# Tuning a nanobody against a thiol:disulfide interchange protein

The target is a thiol:disulfide interchange protein from Betaproteobacteria: MKRIWLTLMFAASLASAVHADDAAVRATLQKVFPGKPVQDIQKTPVSGVVEAAVAGQVFYVTEDGRFILGGPLFDVAADRNLTDARLDKLNAIPFDSLNLDWSITLVKGNGERRIAIFEDPDCPYCKALEETLRSVDNLTIHVFLYPIDQLHPQAAAKSRAVWCAPDRATAWEEIMHNGTVPAGPADCATPIADIAALAARHRINGTPTTILSDGSRLVGALPRAKLEQALQKAAARSPMNSQPKNKVGK

The starting binder is a 124-residue nanobody (VHH): EVQLVESGGGVVQPGGSLRLSCAASGRGFDVIASYWYRQAAGIERELIASISSGGSTNYADSVKGRFTISRDNSENTMYLQMNSLRAEDTGLYYCVKVVNRKTPDTLGSEYVHWGQGTLVTVSS

Computed backbone of the complex, before any changes:
């Protein structure tokens, strides 16, 4: 009698504890978001509340699955948005996954350091970053045209004009430094809608936004010294993705 | 960091009213403009109302005369008063704010913040 009782007690306890909370949380989120995988169920600093990822979004659910909390989790003492930190990791863009055919490419110096920049031609901080970039060397820049229609009503038209120009790199530099909108047709097929969809999927909501070669992102126009530090740090982490080592025609 | 907290969604009868609110919290930003978007099932997100920092408002034709956007004097809280609701107004309502964000580490950025949305259901 005692030997059978001890054996049954250990086996039952281990099996039950592993899956109970995850199953309830998964069932609730699957009901609310049918057809969407529930991923990465994990504890939060709030006792009795877990987080889960659904379609690149973060949700908070009580461990019994009864309640979904519909807002971000903000650490008041640390002044940090824990939800945004999690979303940035979930939605990180590997640099080599970017479709560079959607970009305007500018090569400076040996071109060994690579960045992608999401930019609006009427954003003053994008213009400030472009001015800073004139003094930064040994860089390949992939500009992704990302007009913010809500704020800059002419930016989409300007972006189309630049894309449709015979020399996109020159047209981009002229509009950003001199305000010169390219003459000529602006009705060619553009990747602007595809870029906007890519940006939405990866939570690129501001301009300028820079994606570094190690997949990290910078939001905003950095001062030159800080931009140079970030470029050197990213290059050290991702040396395998070097651009061609010499300038074209030299 | 900027956070948008939406509230006021719910279930209402046709012809009824709801008031949505959107509070912005955080530091290091100035609001340029605020927007309400909605998304009905199977439809692209629709801009329905906007208010600039100067107080200028604009509305989609589908809501003119029924919806009113407003804000408090701090510009950190925005409201959408929705009157004479119809079944077609059912959807997820998003607060959107465009901000200038400056930090000690940057010269600045223009940033579009989207809330998670609040659900409005009008029983038909």
């Amino acid at each position: 009698m005692k030997r059978i009782w001890l054996t049954l007690m250990f086996a039952a306890s281990l099996a039950s504890a592993v899956h109970a909370d995850d199953a309830a949380v998964r069932a609730t989120l699957q009901k609310v978001f049918p057809g969407k995988p529930v991923q990465d169920i994990q504890k939060t600093p709030v006792s009795g509340v877990v987080e889960a990822a659904v379609a690149g979004q973060v949700f908070y659910v009580t461990e019994d699955g009864r309640f979904i909390l519909g807002g971000p989790l903000f650490d008041v003492a640390a002044d940090r948005n824990l939800t945004d930190a999690r979303l940035d990791k979930l939605n990180a863009i590997p640099f080599d996954s970017l479709n560079l055919d959607w970009s305007i490419t500018l090569v400076k110096g040996n071109g060994e350091r690579r960045i992608a920049i999401f930019e609006d031609p009427d954003c003053p901080y994008c213009k400030a970053l472009e001015e800073t970039l004139r003094s930064v060397d040994n860089l390949t820049i992939h500009v992704f045209l990302y007009p913010i229609d809500q704020l800059h009503p002419q930016a989409a038209a300007k972006s189309r004009a630049v894309w449709c120009a015979p020399d996109r790199a020159t047209a981009w530099e002229e509009i950003m430094h001199n305000g010169t909108v390219p003459a000529g047709p602006a009705d060619c097929a553009t990747p602007i809608a595809d870029i906007a969809a890519l940006a939405a999927r990866h939570r690129i909501n501001g301009t300028p936004t820079t994606i570094l070669s190690d997949g990290s992102r910078l939001v905003g126009a950095l001062p030159r010294a800080k931009l140079e530090q970030a470029l050197q740090k990213a290059a050290a982490r991702s040396p395998m993705n070097s651009q061609p080592k010499n300038k074209v025609g030299k | 960091e900027v956070q948008l907290v939406e509230s006021g969604g719910g279930v209402v009868q046709p012809g009824g009213s709801l008031r949505l609110s959107c509070a912005a919290s955080g530091r290091g930003f100035d609001v340029i403009a605020s927007y309400w978007y909605r998304q009905a099932a199977g439809i692209e997100r629709e801009l329905i109302a906007s208010i600039s920092s100067g107080g200028s408002t604009n509305y989609a034709d589908s809501v003119k005369g029924r919806f009113t956007i407003s804000r408090d004097n701090s510009e950190n809280t925005m409201y959408l008063q929705m009157n004479s609701l119809r079944a077609e107004d059912t959807g997820l309502y998003y607060c959107v704010k465009v901000v200038n964000r400056k930090t000690p580490d940057t010269l600045g950025s223009e940033y579009v913040h989207w809330g998670q949305g609040t659900l409005v259901t009008v029983s038909s």

The site takes in target C123 and the helix residue Y125, loop stretches at I148–H152 and N205–P208, and a segment running from V219 in a strand to K226 in a helix. The binder covers it mostly with CDR3, while CDR1 meets target Q150 and L151. Numbering is sequential along each chain, with no antibody scheme applied.

Structures and outcomes here are computed, so read every binding effect as a prediction. Each mutant is built on the best design so far, the baseline, and compared with it.

## CDR3 along the target backbone

With T106N in place, the binder is predicted to engage the target better than the starting design does. The threonine only grazes target V219, A221, L222 and P223. Asparagine hydrogen-bonds to the backbone of V219 and A221 and rests against G220. Its amide can both donate and accept hydrogen bonds, which probably suits this exposed main chain. T106N joins the baseline.

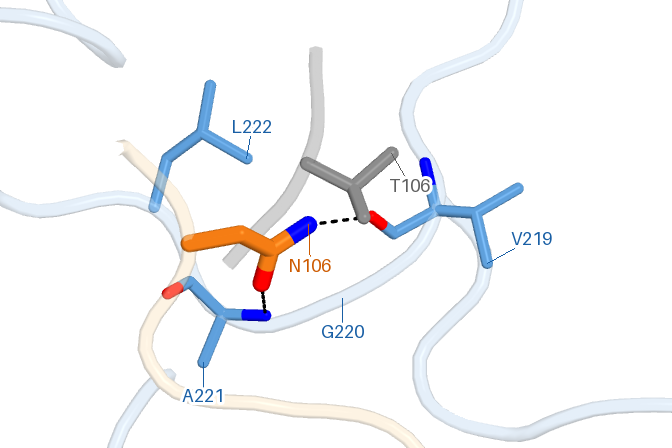
T106N beside target V219, G220, A221 and L222, with the old binder laid onto the new pose (old side chain gray, new one orange, target residues blue). Dashes in these pictures mark polar contacts in a single prediction; the text follows the consensus of the predictions, so the two can differ.

If E110N is tested, it should come out far behind the baseline. Binder E110 ties several parts of the site together: it lies against target C123, Y125 and L151, hydrogen-bonds to H152, and pairs its backbone with that of T207. The mutant has no reliable modelled pose, so its contacts can't be read. A shorter, neutral side chain may be unable to fill the same role. E110 stays.

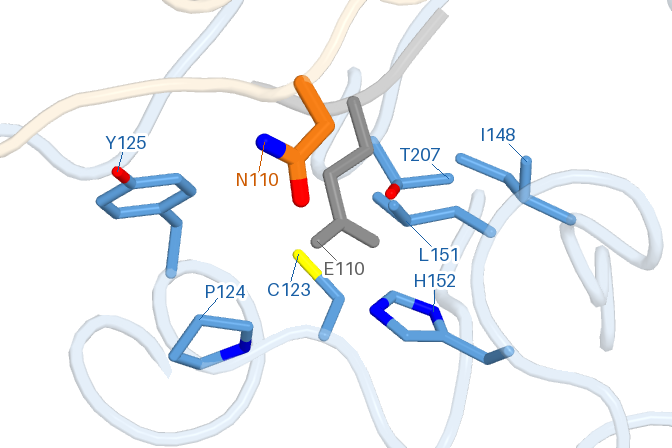
E110N among target C123, Y125, L151, H152 and T207.

## CDR1 and the contact at target G206

Swapped into the baseline together, Y35R and Y111F are predicted to impair binding severely. In CDR1, Y35 leans on target Q150 and hydrogen-bonds to its backbone, while Y111 in CDR3 covers target N205, G206 and V219. One swap introduces a long, positive side chain and the other removes a hydroxyl. The mutant can't be placed with confidence, and neither swap can be blamed alone. Both are dropped.

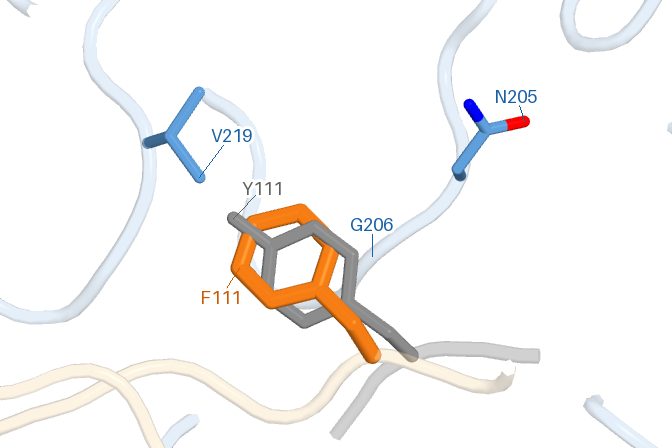
Y111F beside target N205, G206 and V219.

The binder is next modified through I32L and Y111Q, and its predicted affinity rises. Leucine at CDR1 position 32 touches target L151, as isoleucine does. Glutamine at 111 keeps the contact with target G206 but gives up N205 and V219. These contacts don't explain the gain, and the credit belongs to the pair, though an aromatic ring at 111 is evidently dispensable here. Both swaps enter the baseline.

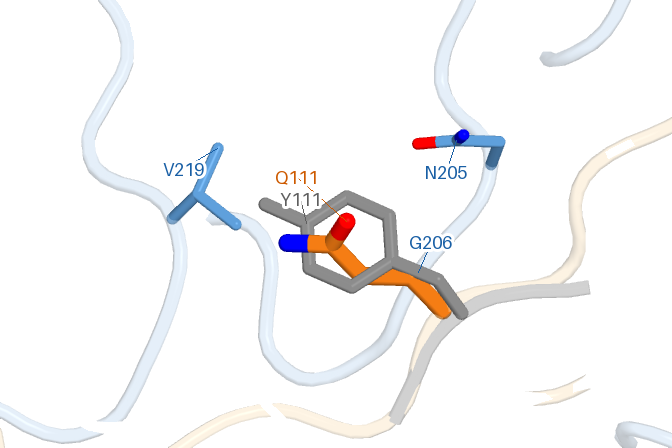
Y111Q beside target N205, G206 and V219.

## The middle of CDR3, around target Y125

Here's what E110D does to this binder: it lowers predicted affinity. Aspartate keeps the same target partners as glutamate, including the hydrogen bond to H152. The losses appear elsewhere: binder N106 loses its bond to the target A221 backbone and its contact with L222, and the backbone of binder V112 loses a hydrogen bond to target N205. Perhaps the loop shifts to let the shorter acid reach. The baseline keeps glutamate.

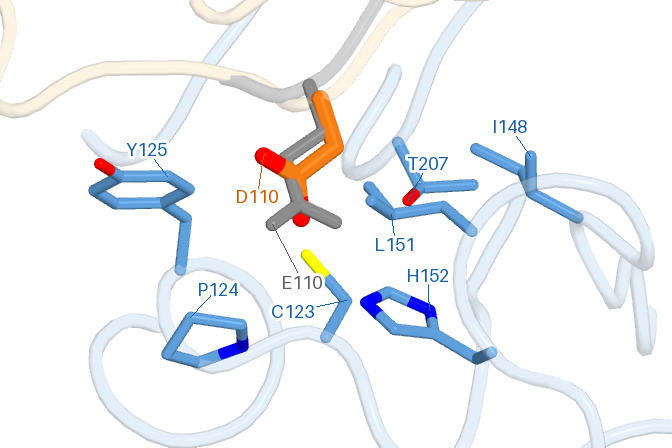
E110D among target C123, Y125, L151, H152 and T207.

With G108L in place, the target should be engaged about as well as by the baseline. The backbone hydrogen bond to target A221 survives, and the new side chain reaches target Y125. Binder L107 also picks up target L222 and K226. In exchange, binder K102 leaves Y125, and binder N106 loses its hold on the target V219 backbone and on G220. The gains and losses seem to cancel, and the swap isn't kept.

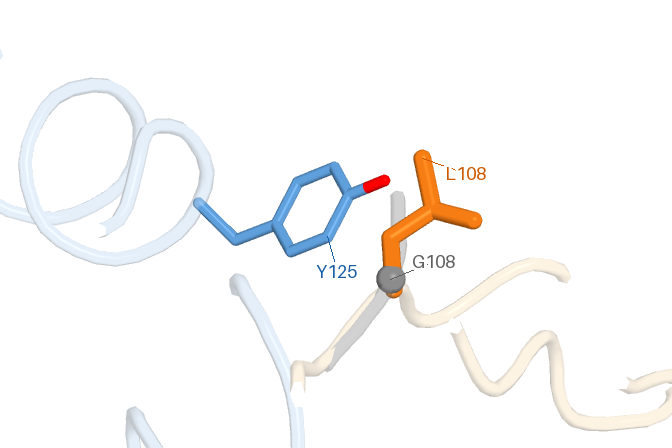
G108L next to target Y125.

Put G108D to the test, and it should finish behind the baseline. Like leucine, aspartate keeps the backbone bond to target A221, touches Y125, and costs binder K102 and N106 the same contacts. This time binder L107 gains only target L222. A carboxylate is plausibly a poorer neighbor for an aromatic ring than leucine is, leaving less to offset the losses. Glycine stays.

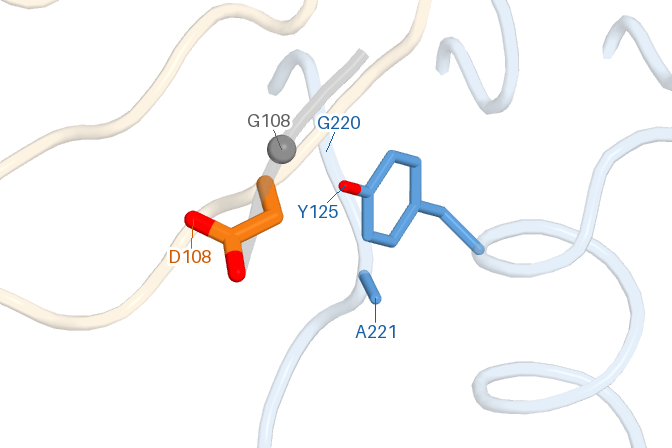
G108D with target Y125, G220 and A221.

## CDR3 facing target T207 and K226

Introduced into the baseline, S109M leaves predicted binding essentially unaltered. Serine makes only glancing contact with target Y125, T207, P208, V219 and G220, whereas methionine settles against G206, T207, V219 and G220. There is room for a long, flexible, uncharged side chain, but the contacts don't explain why the extra packing earns nothing. The baseline retains serine.

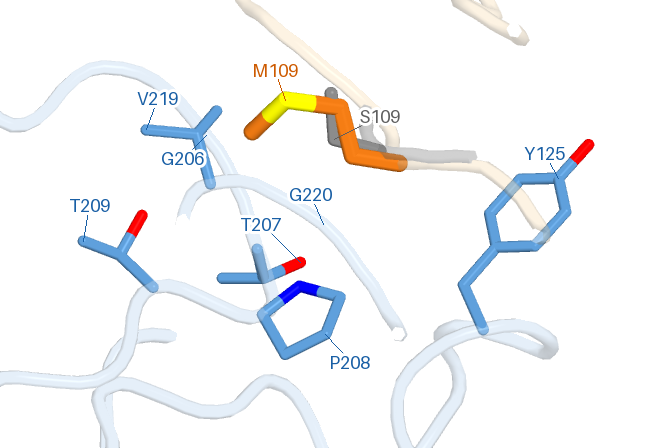
S109M among target G206, T207, V219 and G220.

When the binder is modified through D105L and S109K, its expected affinity falls sharply. Binder D105 sits against target K226, its salt-bridge partner in the starting design, and binder S109 only brushes the surface. The pair removes an acid beside a target lysine and adds a positive charge, so the electrostatics may be less favorable. With no trustworthy pose and neither swap tried alone, that remains a guess. Neither is carried forward.

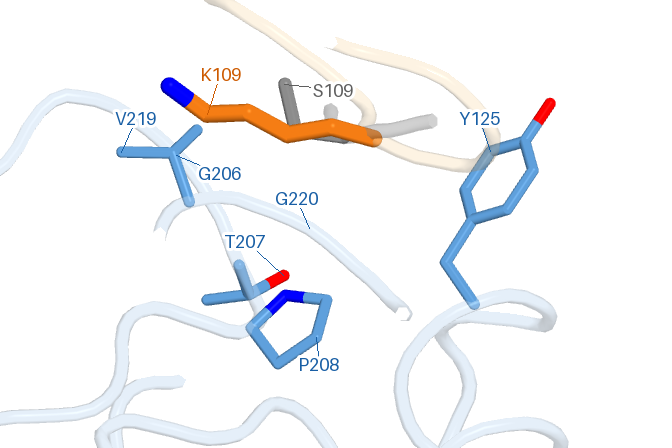
S109K among target Y125, G206, T207, P208, V219 and G220.

## Around target Q150

Here's what Y35Q is predicted to do: it raises affinity. Glutamine preserves both the tyrosine's contact with target Q150 and the hydrogen bond to that residue's backbone. Binder V98 and V112 now touch Q150 too, although framework Y37 loses its hydrogen bond to it and V112 leaves target I148. The slimmer side chain may let Q150 nestle closer to the valines. Y35Q becomes part of the baseline.

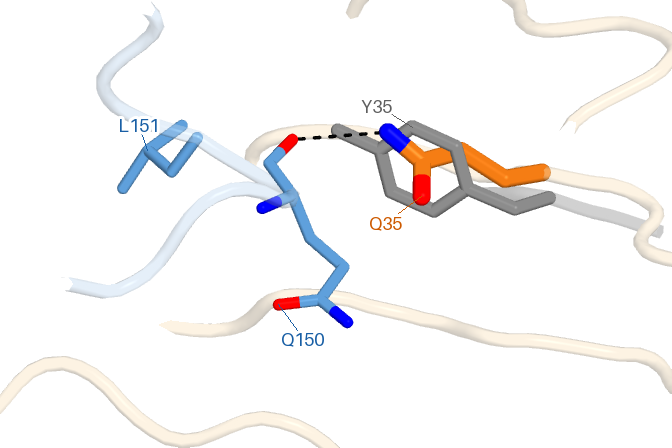
Y35Q beside target Q150 and L151.

With D105E and V112Y in place, modelled binding is far worse than the baseline's. Glutamate at 105 still touches target K226. Tyrosine at 112 keeps the backbone pairing with target N205, but lies against I148 and N205 in place of Q150. Binder Q35 and V98 lose Q150 as well, including the hydrogen bond from Q35. That suggests the bulky ring disrupts this corner, though a cost from D105E can't be excluded. Both swaps are discarded.

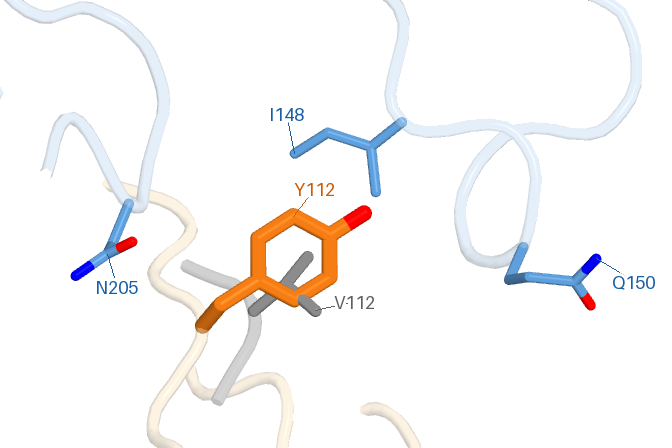
V112Y with target I148, Q150 and N205.

## CDR3 between target H152 and K226

If E110P is tested, it should trail the baseline. Proline retains the contacts with target C123, Y125 and L151 and the backbone bond to T207, but its side chain can't hydrogen-bond to H152. That loss probably contributes. It can't be all that matters at this position, since aspartate keeps the bond and also falls behind. Glutamate seems to offer both the reach and the polar tip, and it stays.

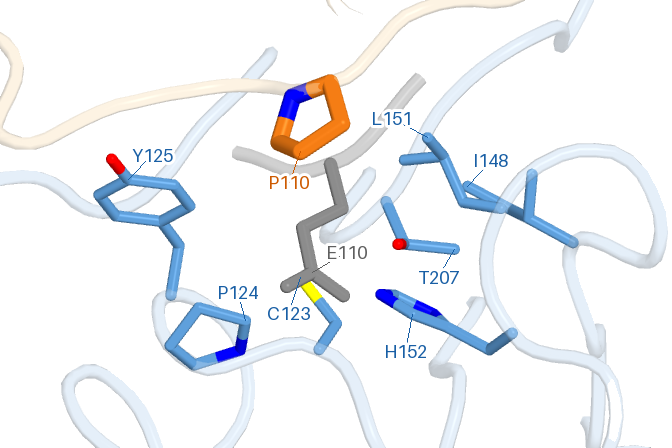
E110P among target C123, Y125, L151, H152 and T207.

Swapped into the baseline, D105K and S109D are expected to weaken binding greatly. The first replaces the acid beside target K226 with a like charge. The second puts a carboxylate where serine skims an uncharged patch around target T207 and V219. Repulsion or the cost of burying a charge could be responsible, but the mutant's pose is too uncertain to say, and the swaps aren't separated. The baseline is unchanged.

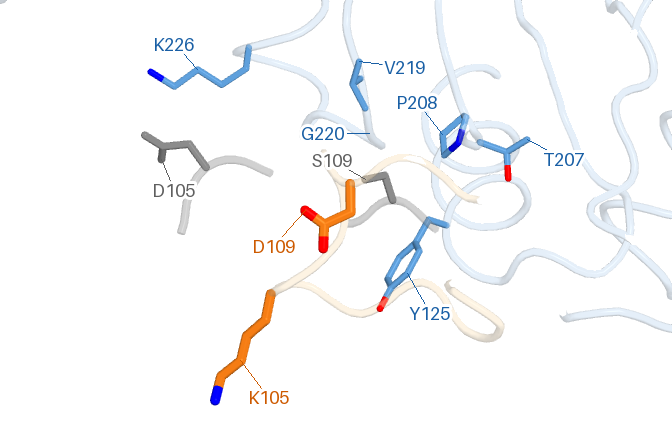
D105K and S109D laid onto the earlier design's pose, with target Y125, T207, V219, G220 and K226.

The binder is modified through G108D again, now with Q35 present, and its predicted affinity falls steeply. Aspartate again keeps the backbone bond to target A221 and meets Y125, while binder L107 gains target L222. Binder K102 again loses target Y125, and binder N106 loses target V219 and G220. The same contact changes accompany the earlier, milder drop, so they don't explain the larger penalty. G108 is retained.

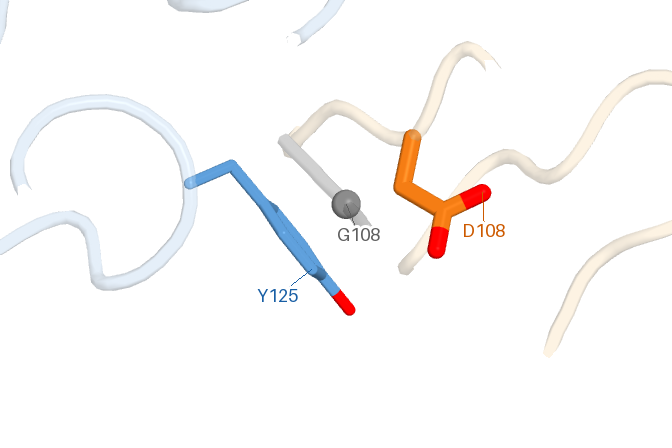
G108D next to target Y125.

## The whole interface

The best design carries I32L, Y35Q, T106N and Y111Q: EVQLVESGGGVVQPGGSLRLSCAASGRGFDVLASQWYRQAAGIERELIASISSGGSTNYADSVKGRFTISRDNSENTMYLQMNSLRAEDTGLYYCVKVVNRKTPDNLGSEQVHWGQGTLVTVSS

It is predicted to bind far better than the starting design, and its interface is modelled with confidence.

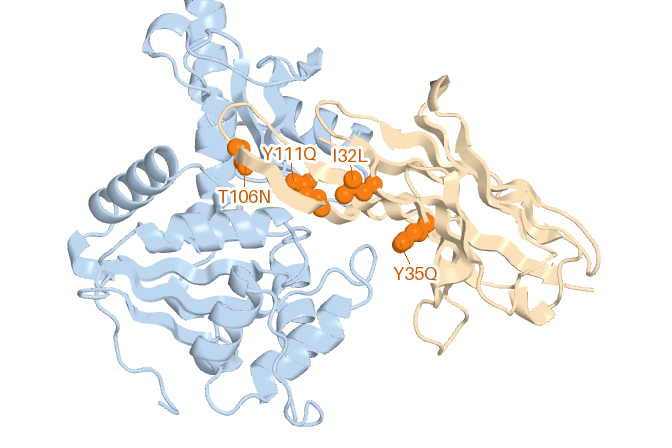
The final complex, with the target pale blue, the binder pale orange and the side chains that differ from the start as orange spheres.

The predictions favor a CDR3 that follows the target's main chain, with backbone hydrogen bonds from binder L107 and G108 to target A221, from E110 to target T207, and from V112 to target N205. Among side chains, they favor glutamate at 110 reaching target H152, asparagine at 106 bonding to the target V219 and A221 backbone, and glutamine at 35 holding target Q150 alongside the compact binder valines 98 and 112. Binder N100 and K102 flank target Y125, while leucine at 32 and glutamine at 111 are favored as a pair.

Leucine at binder position 108 and methionine at 109 are tolerated without predicted benefit. The models argue against aspartate, asparagine or proline at 110, and against aspartate at 108. More tentatively, because the evidence comes from paired swaps, they favor keeping aspartate at 105 near target K226 and avoiding a charge at 109, arginine at 35 or a bulky ring at 112.